Engineer: The target is a HEAT repeat domain-containing protein from Alphaproteobacteria, with this sequence: MKHTTDIRVLLRHINRASEFLRWLQADGDHLIASAYLLGGPNWAQRARSVVKAAREGRDLSARRVALKGLQHLLHLDLVQDLKSQEALCFARLHPDDPRADVARQCAEAMSRGVRALEALRLVGIKGSA

The starting minibinder is: AIETLKRNEKKYRAAIKLTKKQLAEEKASKNASPVMIKWLEAWIRFNKAGLQDAIALRKALEA

This is the structural model for those sequences.
Amino acid sequence: MKHTTDIRVLLRHINRASEFLRWLQADGDHLIASAYLLGGPNWAQRARSVVKAAREGRDLSARRVALKGLQHLLHLDLVQDLKSQEALCFARLHPDDPRADVARQCAEAMSRGVRALEALRLVGIKGSA
Amino acid sequence: AIETLKRNEKKYRAAIKLTKKQLAEEKASKNASPVMIKWLEAWIRFNKAGLQDAIALRKALEA
């Protein structure tokens, strides 16, 4: 028998996953614009698919690949290849562009939300599958 | 799950190390971007948060 399970850790991830869904529903246009800014039209279309699914109340676990890809775009993982289209998009970003602040805020929301969804999937909690 | 979390911890540590290197390189650049510096600093914080979340969940599952 387990000695102790810290359910507060699990509840934190459940709450973050719910908050992430609400953020996609309310502010998803910011994610779409940021994906366009950092990765171009194909990335914007992937973001649109995720936001549409969230607004329609669909299970985001079916969009796991798109969510993780968007996380990597926003976390600069794809920019590390200096020959990539994503690196070129980032290189064109003017230092004073206010859209950079919005994109960084989207990266924060994605980081918390995708981590929460993955944590729930790993432990098999209903509602995350 | 525990093995996946251990792999995630390794990935977060690697990302922190790489991002710190990128930050140092950007600050040393003669054309340093203030936007890029803020972005890299944010990634260090985000990856540290991810590492702590992975450690906490792994320990909760191992207990």
């Amino acid at each position: 028998m387990k000695h102790t399970t810290d359910i507060r850790v699990l509840l934190r991830h459940i709450n973050r996953a719910s908050e992430f869904l609400r953020w996609l529903q309310a502010d998803g246009d910011h994610l779409i614009a940021s994906a366009y800014l950092l990765g171009g039209p194909n990335w914007a279309q992937r973001a649109r698919s995720v936001v549409k699914a969230a607004r329609e109340g669909r299970d985001l676990s079916a969009r796991r690949v798109a969510l993780k890809g968007l996380q990597h775009l926003l976390h600069l993982d794809l920019v590390q290849d200096l020959k990539s289209q994503e690196a070129l998009c980032f290189a064109r970003l003017h230092p004073d562009d206010p859209r950079a602040d919005v994109a960084r805020q989207c990266a924060e929301a994605m980081s918390r939300g995708v981590r929460a969804l993955e944590a729930l999937r790993l432990v098999g909690i209903k509602g995350s599958a | 799950a525990i093995e996946t979390l251990k792999r995630n911890e390794k990935k977060y540590r690697a990302a922190i190390k790489l991002t710190k290197k990128q930050l140092a390189e950007e600050k040393a650049s003669k054309n340093a971007s203030p936007v890029m510096i803020k972005w890299l600093e944010a990634w260090i914080r985000f990856n540290k948060a991810g590492l702590q979340d992975a450690i906490a969940l792994r320990k909760a599952l191992e207990a």

Analyst: All structures and effects here are computed rather than measured, with each effect drawn from a comparison of predicted interfaces.

Engineer: What does Val35→Met/Asp53→Glu do in the binder's second helix?

Analyst: It is expected to reduce affinity sharply, so the starting design remains the current lead. In that design, Val35 rests against the target's Pro95, while Asp53 lies against the target's His13 and forms salt bridges with its Arg16 and Arg115. Both replacements are longer and might fit these sites poorly. However, the mutant cannot be placed reliably on the target, so its contacts are unknown, and neither mutation can be blamed alone.

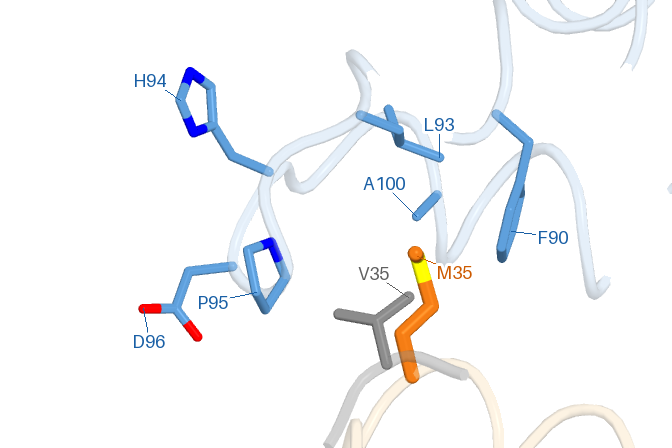
Val35→Met near the target's Phe90, Leu93 and Pro95, with the old side chain gray, the new one orange and target residues blue. Throughout, dashed lines are the polar contacts of just the one model drawn; the text follows the consensus of the predictions, so the two can differ.

Engineer: What about Val35→Leu/Ala42→Leu, in the same helix?

Analyst: That gives a predicted gain in affinity, and the mutant becomes the current lead. Leu35 keeps the contact with the target's Pro95 and also reaches its Phe90 and Leu93. Leu42 sits against the target's Arg104, as alanine did, while the binder's Trp39 loses touch with the target's Leu38. Fuller coverage of the nonpolar patch around position 35 is a plausible reason for the gain, though the two mutations are not separated.

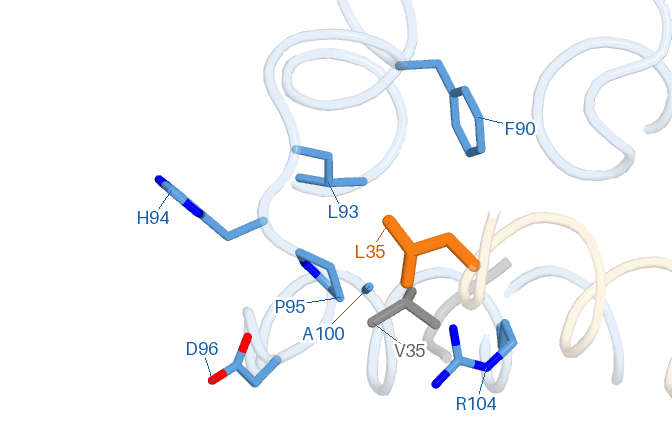
Val35→Leu beside the target's Phe90, Leu93 and Pro95.

Engineer: How does Trp39→Asp fare, one turn along from position 35?

Analyst: The result is a large predicted loss. The tryptophan nestles among the target's Leu76, Ala100, Ala103 and Arg104 and hydrogen-bonds to the backbone of its Leu74. Aspartate instead meets the target's Phe90, bonds to its Ala91 backbone and forms a salt bridge with its Arg104. The binder shifts, and its Leu35 and Met36 both lose nonpolar contacts. The new polar interactions apparently cannot replace a large, well-fitted ring.

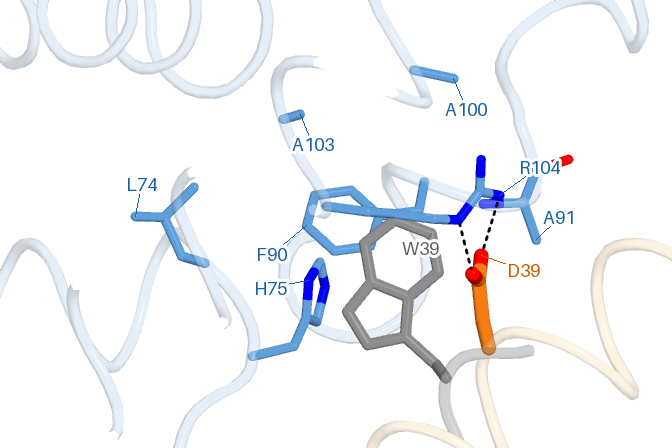
Trp39→Asp among the target's Leu74, Phe90, Ala91 and Arg104.

Engineer: And Phe46→Ala, in the middle of that helix?

Analyst: This is expected to enhance affinity, and it is carried forward. Phenylalanine lies against the target's Ala107, Glu108 and Ser111, whereas alanine only grazes its His75, Ser111 and Arg115. Nearby, though, the binder's Leu42 now reaches the target's Ala107, and the binder's Arg45 forms a salt bridge with the target's Glu108. Removing a bulky ring from this partly polar surface may let the neighbors settle closer.

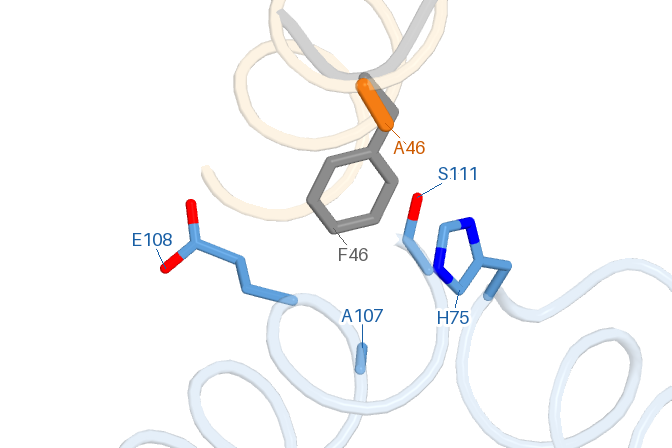
Phe46→Ala facing the target's His75, Ala107, Glu108 and Ser111.

Engineer: What happens with Leu35→Asp?

Analyst: Predicted affinity falls steeply. Leucine covers the target's Phe90, Leu93 and Pro95, but the aspartate mutant has no trustworthy bound arrangement to compare with it. A short, charged side chain would probably pay heavily for shedding water against that nonpolar patch.

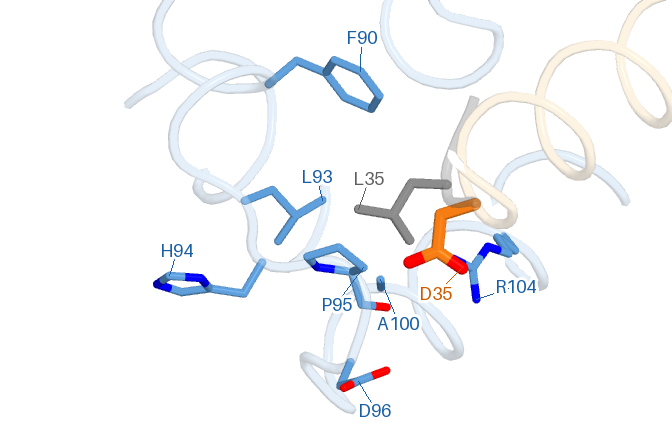
Leu35→Asp with the target's Phe90, Leu93 and Pro95.

Engineer: And Leu35→Ser?

Analyst: It too is expected to reduce affinity greatly. Serine hydrogen-bonds to the backbone of the target's Phe90 but gives up leucine's nonpolar contacts. Although the binder's Pro34 picks up the target's Pro95, the binder's Trp39 parts from the target's His75 and Ala100. Serine seems too small to fill the site, and the effect appears to spread to the tryptophan.

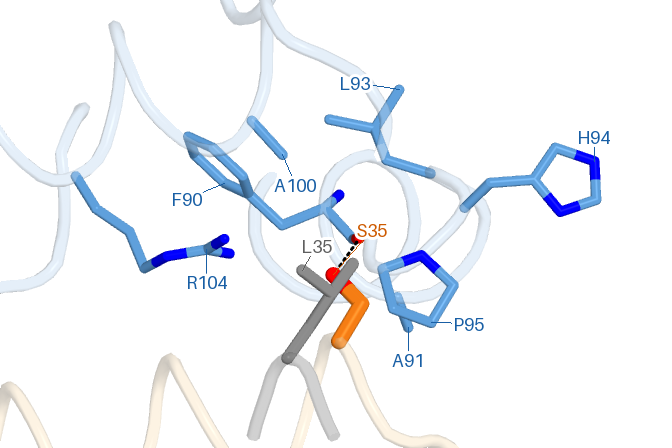
Leu35→Ser next to the target's Phe90, Leu93 and Pro95.

Engineer: How does Met36→Tyr/Leu61→Tyr compare, at opposite ends of the second helix?

Analyst: The pair brings a large predicted loss. Each tyrosine keeps the old partners on the target: Leu76 and Phe90 for position 36, and Val123 for position 61. Between them, the binder's Leu42 leaves the target's Ala107, and the salt bridge from the binder's Arg45 to the target's Glu108 disappears. Extra bulk at either end might disturb how the middle of the helix sits, but the contacts do not show which mutation is responsible.

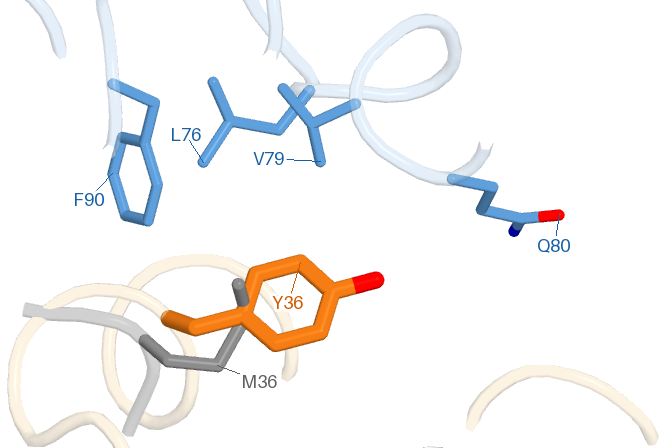
Met36→Tyr near the target's Leu76, Val79, Gln80 and Phe90.

Engineer: What is the effect of Lys38→Trp?

Analyst: Affinity is expected to drop substantially. The lysine lies against the target's Arg104, putting like charges close together. Tryptophan removes that repulsion and keeps the contact, yet the binder's Trp39 loses the target's His75 and Ala100, and the binder's Leu42 loses the target's Arg104. The large ring probably unsettles its neighbors at a cost that outweighs the electrostatic relief.

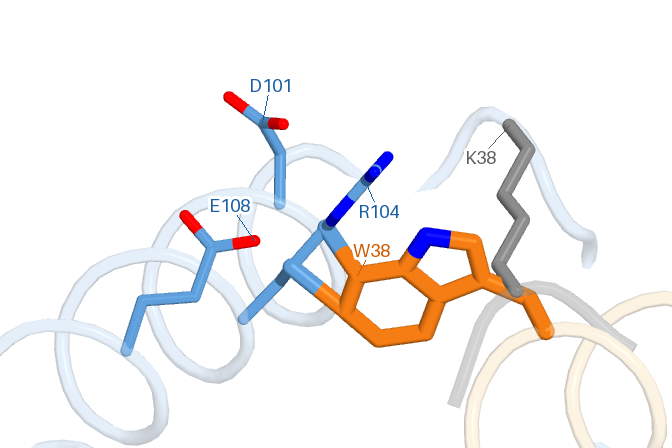
Lys38→Trp alongside the target's Asp101, Arg104 and Glu108.

Engineer: What does Leu35→Gly do?

Analyst: It causes a large predicted loss. With no side chain, position 35 only skims the target's Pro95 and Arg104. The binder's Trp39 also loses its hydrogen bond to the target's Leu74 backbone and its contact with the target's Ala100. The uncovered patch is a likely cause, and glycine's flexibility may loosen the helix as well.

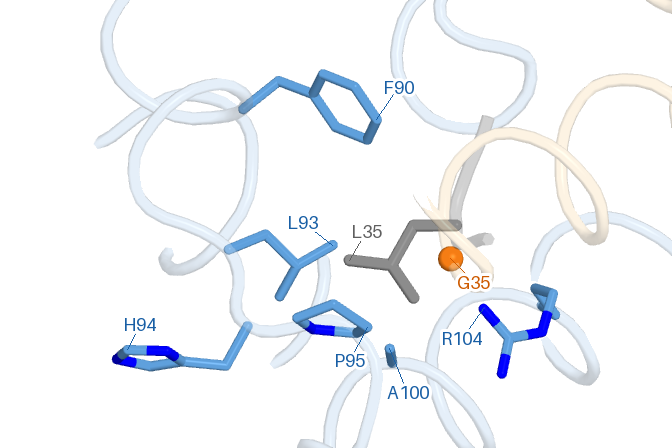
Leu35→Gly by the target's Phe90, Leu93, Pro95 and Arg104.

Engineer: How about Trp39→Val?

Analyst: That is expected to reduce affinity severely. Valine retains the target's His75 and Leu76, but not its Phe90, Ala100, Ala103 or Arg104, and cannot hydrogen-bond to its Leu74 backbone. The binder's Leu35, Met36 and Leu42 also shed contacts. New ones appear, including a hydrogen bond from the binder's Gln22 to the target's Gln80, without making up the difference. Being hydrophobic does not seem to be enough at this position.

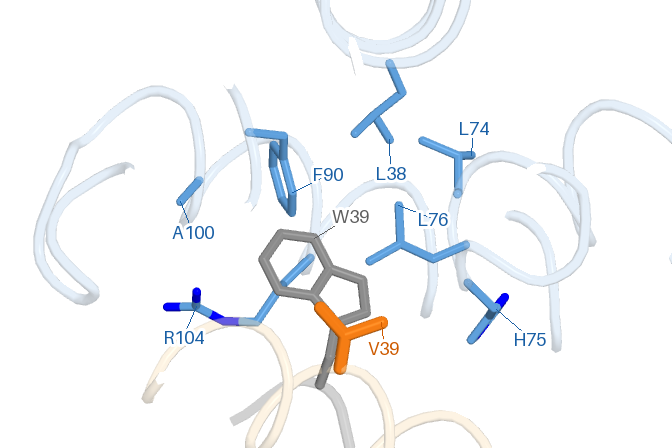
Trp39→Val amid the target's Leu74, His75, Leu76 and Phe90.

Engineer: And Trp43→Lys, a turn farther along?

Analyst: Here there is a predicted gain, making this mutant the current lead. Tryptophan leans on the target's His75 and Asp77. Lysine keeps the histidine contact and forms a salt bridge with the aspartate, while the binder's Trp39 regains the target's Leu38. A flexible, positively charged side chain likely suits this acidic spot better than an aromatic ring.

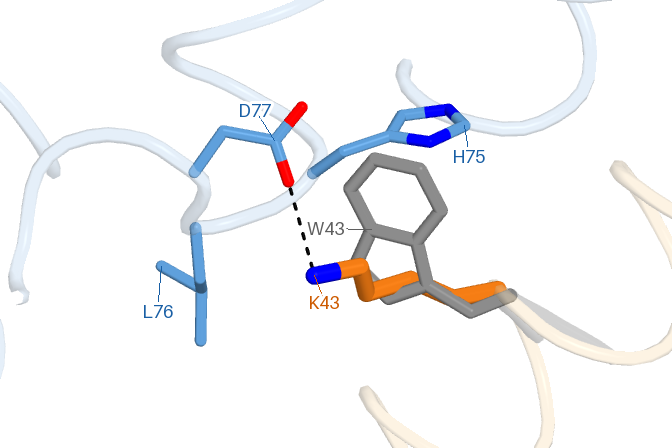
Trp43→Lys opposite the target's His75, Leu76 and Asp77.

Engineer: Where does Leu35→Gln land?

Analyst: Predicted affinity is essentially unchanged, so leucine stays. Glutamine lets go of the target's Leu93 but still lies against its Phe90 and Pro95, adding hydrogen bonds to its Pro95 backbone and Arg104. A polar residue can therefore be tolerated here, perhaps because this one is uncharged and long enough to cover the patch while finding partners for its amide.

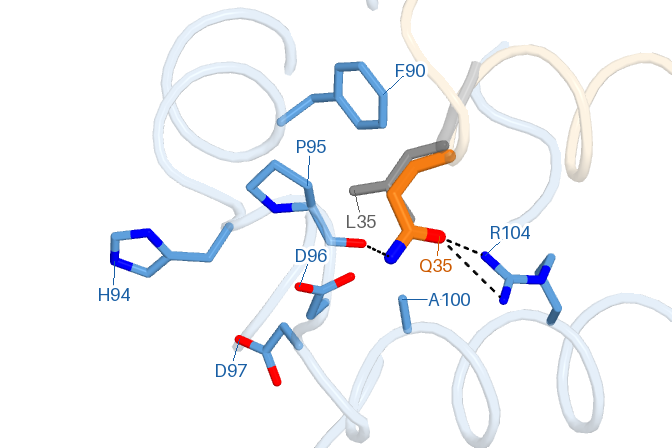
Leu35→Gln close to the target's Phe90, Pro95 and Arg104.

Engineer: What follows from Trp39→Ile?

Analyst: A large predicted loss. In the current lead, tryptophan fills a pocket lined by the target's Leu38, His75, Leu76, Phe90, Ala100, Ala103 and Arg104, and bonds to its Leu74 backbone. The isoleucine mutant's placement is too uncertain to read contacts from. Like valine, it presumably lacks both the broad surface and the hydrogen-bond donor that this pocket favors.

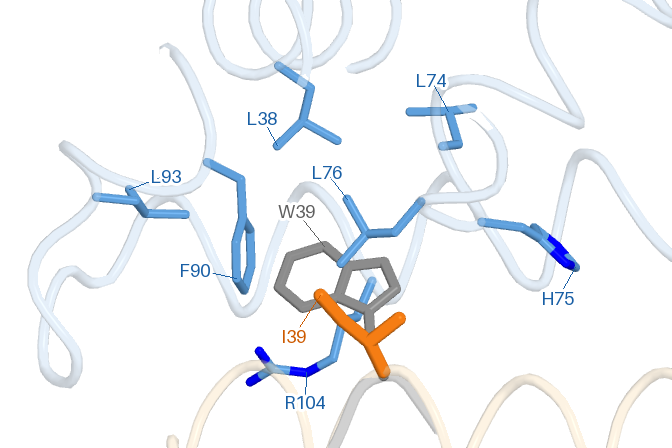
Trp39→Ile laid onto the current lead's pose, with the target's Leu38, Leu74, Leu76 and Phe90.

Engineer: What about Ala56→Phe, toward the end of the second helix?

Analyst: No appreciable change in affinity is expected, and alanine is kept. It makes only glancing contact with the target's Val9 and Arg12, whereas phenylalanine settles against that valine. The added contact brings no clear benefit, possibly because it lies at the edge of the interface.

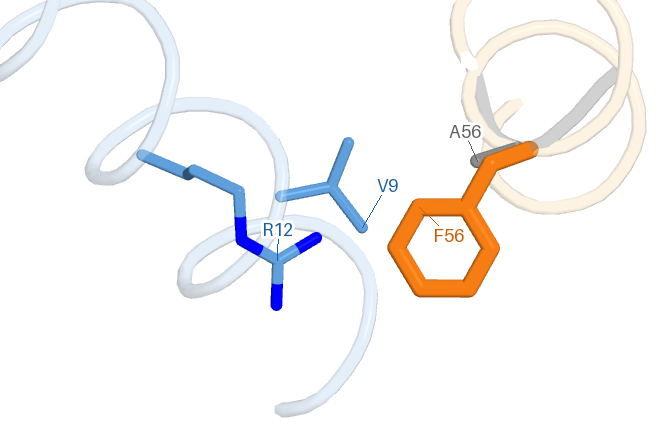
Ala56→Phe beside the target's Val9 and Arg12.

Engineer: And Ala1→Gln, at the binder's N-terminus?

Analyst: The prediction is neutral, so the current lead stands. Alanine touches the target's Leu122, and glutamine only brushes it. That contact probably matters little, coming from a terminal residue outside the helix.

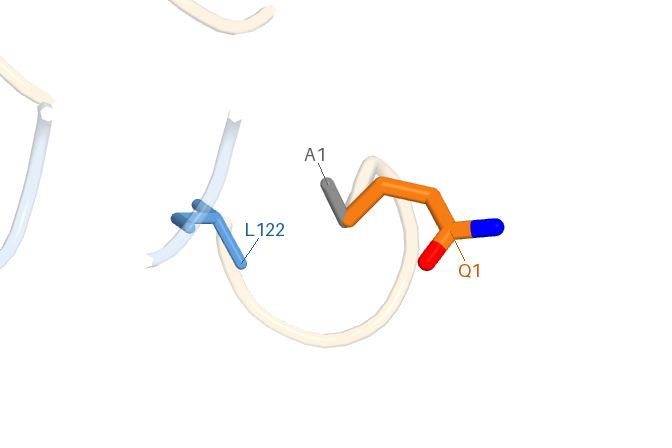
Ala1→Gln near the target's Leu122.

Engineer: How does Leu35→Gly fare now that the binder carries Lys43?

Analyst: It is again expected to reduce affinity, though less drastically. Leucine's contacts with the target's Phe90, Leu93 and Pro95 give way to faint ones with its Pro95 and Arg104. This time the binder's Trp39 keeps its interactions, which may explain the milder loss.

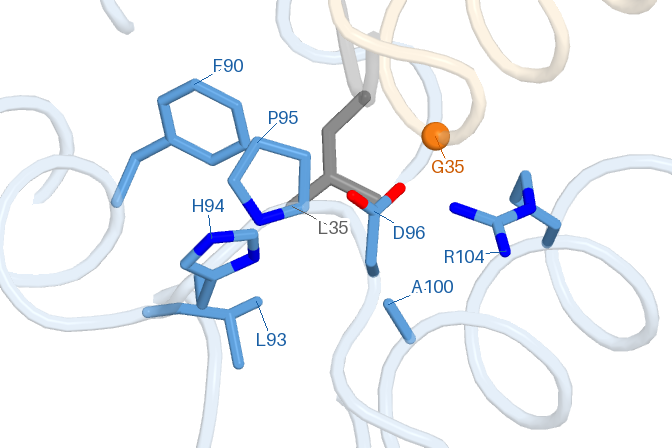
Leu35→Gly with the target's Phe90, Leu93, Pro95 and Arg104.

Engineer: Which design comes out best overall?

Analyst: The one carrying Val35→Leu/Ala42→Leu/Trp43→Lys/Phe46→Ala. It shows a large predicted gain in affinity over the start, and its interface is modelled with confidence. Its sequence is: AIETLKRNEKKYRAAIKLTKKQLAEEKASKNASPLMIKWLELKIRANKAGLQDAIALRKALEA

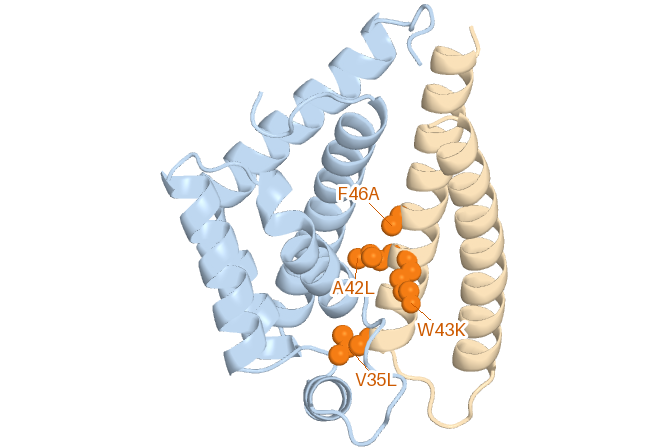
The whole final complex, with the target pale blue, the binder pale orange and the side chains that differ from the start as orange spheres.

Engineer: So what does this target want from a binder?

Analyst: The predictions favor an interface carried by the binder's second helix, with Trp39 filling the pocket and hydrogen-bonding to the target's Leu74 backbone. Position 35 does best with an uncharged side chain long enough to cover the target's Phe90 and Pro95, either leucine or glutamine. Lysine is favored at 43, opposite the target's Asp77, and alanine at 46, where it seems to let the binder's Leu42 and Arg45 engage the target's Ala107 and Glu108.

Farther along, the best design pairs its Asp53 with the target's Arg16 and Arg115, and sets its Leu57 and Leu61 against nonpolar surface around the target's Val123, although no mutant isolates their contributions.

The predictions argue against aspartate, valine or isoleucine at binder position 39, against glycine, serine or aspartate at 35, and against tryptophan at 38 or paired tyrosines at 36 and 61. They also disfavor methionine at 35 combined with glutamate at 53. Throughout, they favor changes that leave the main nonpolar contacts in place over those that trade them for a new hydrogen bond or salt bridge.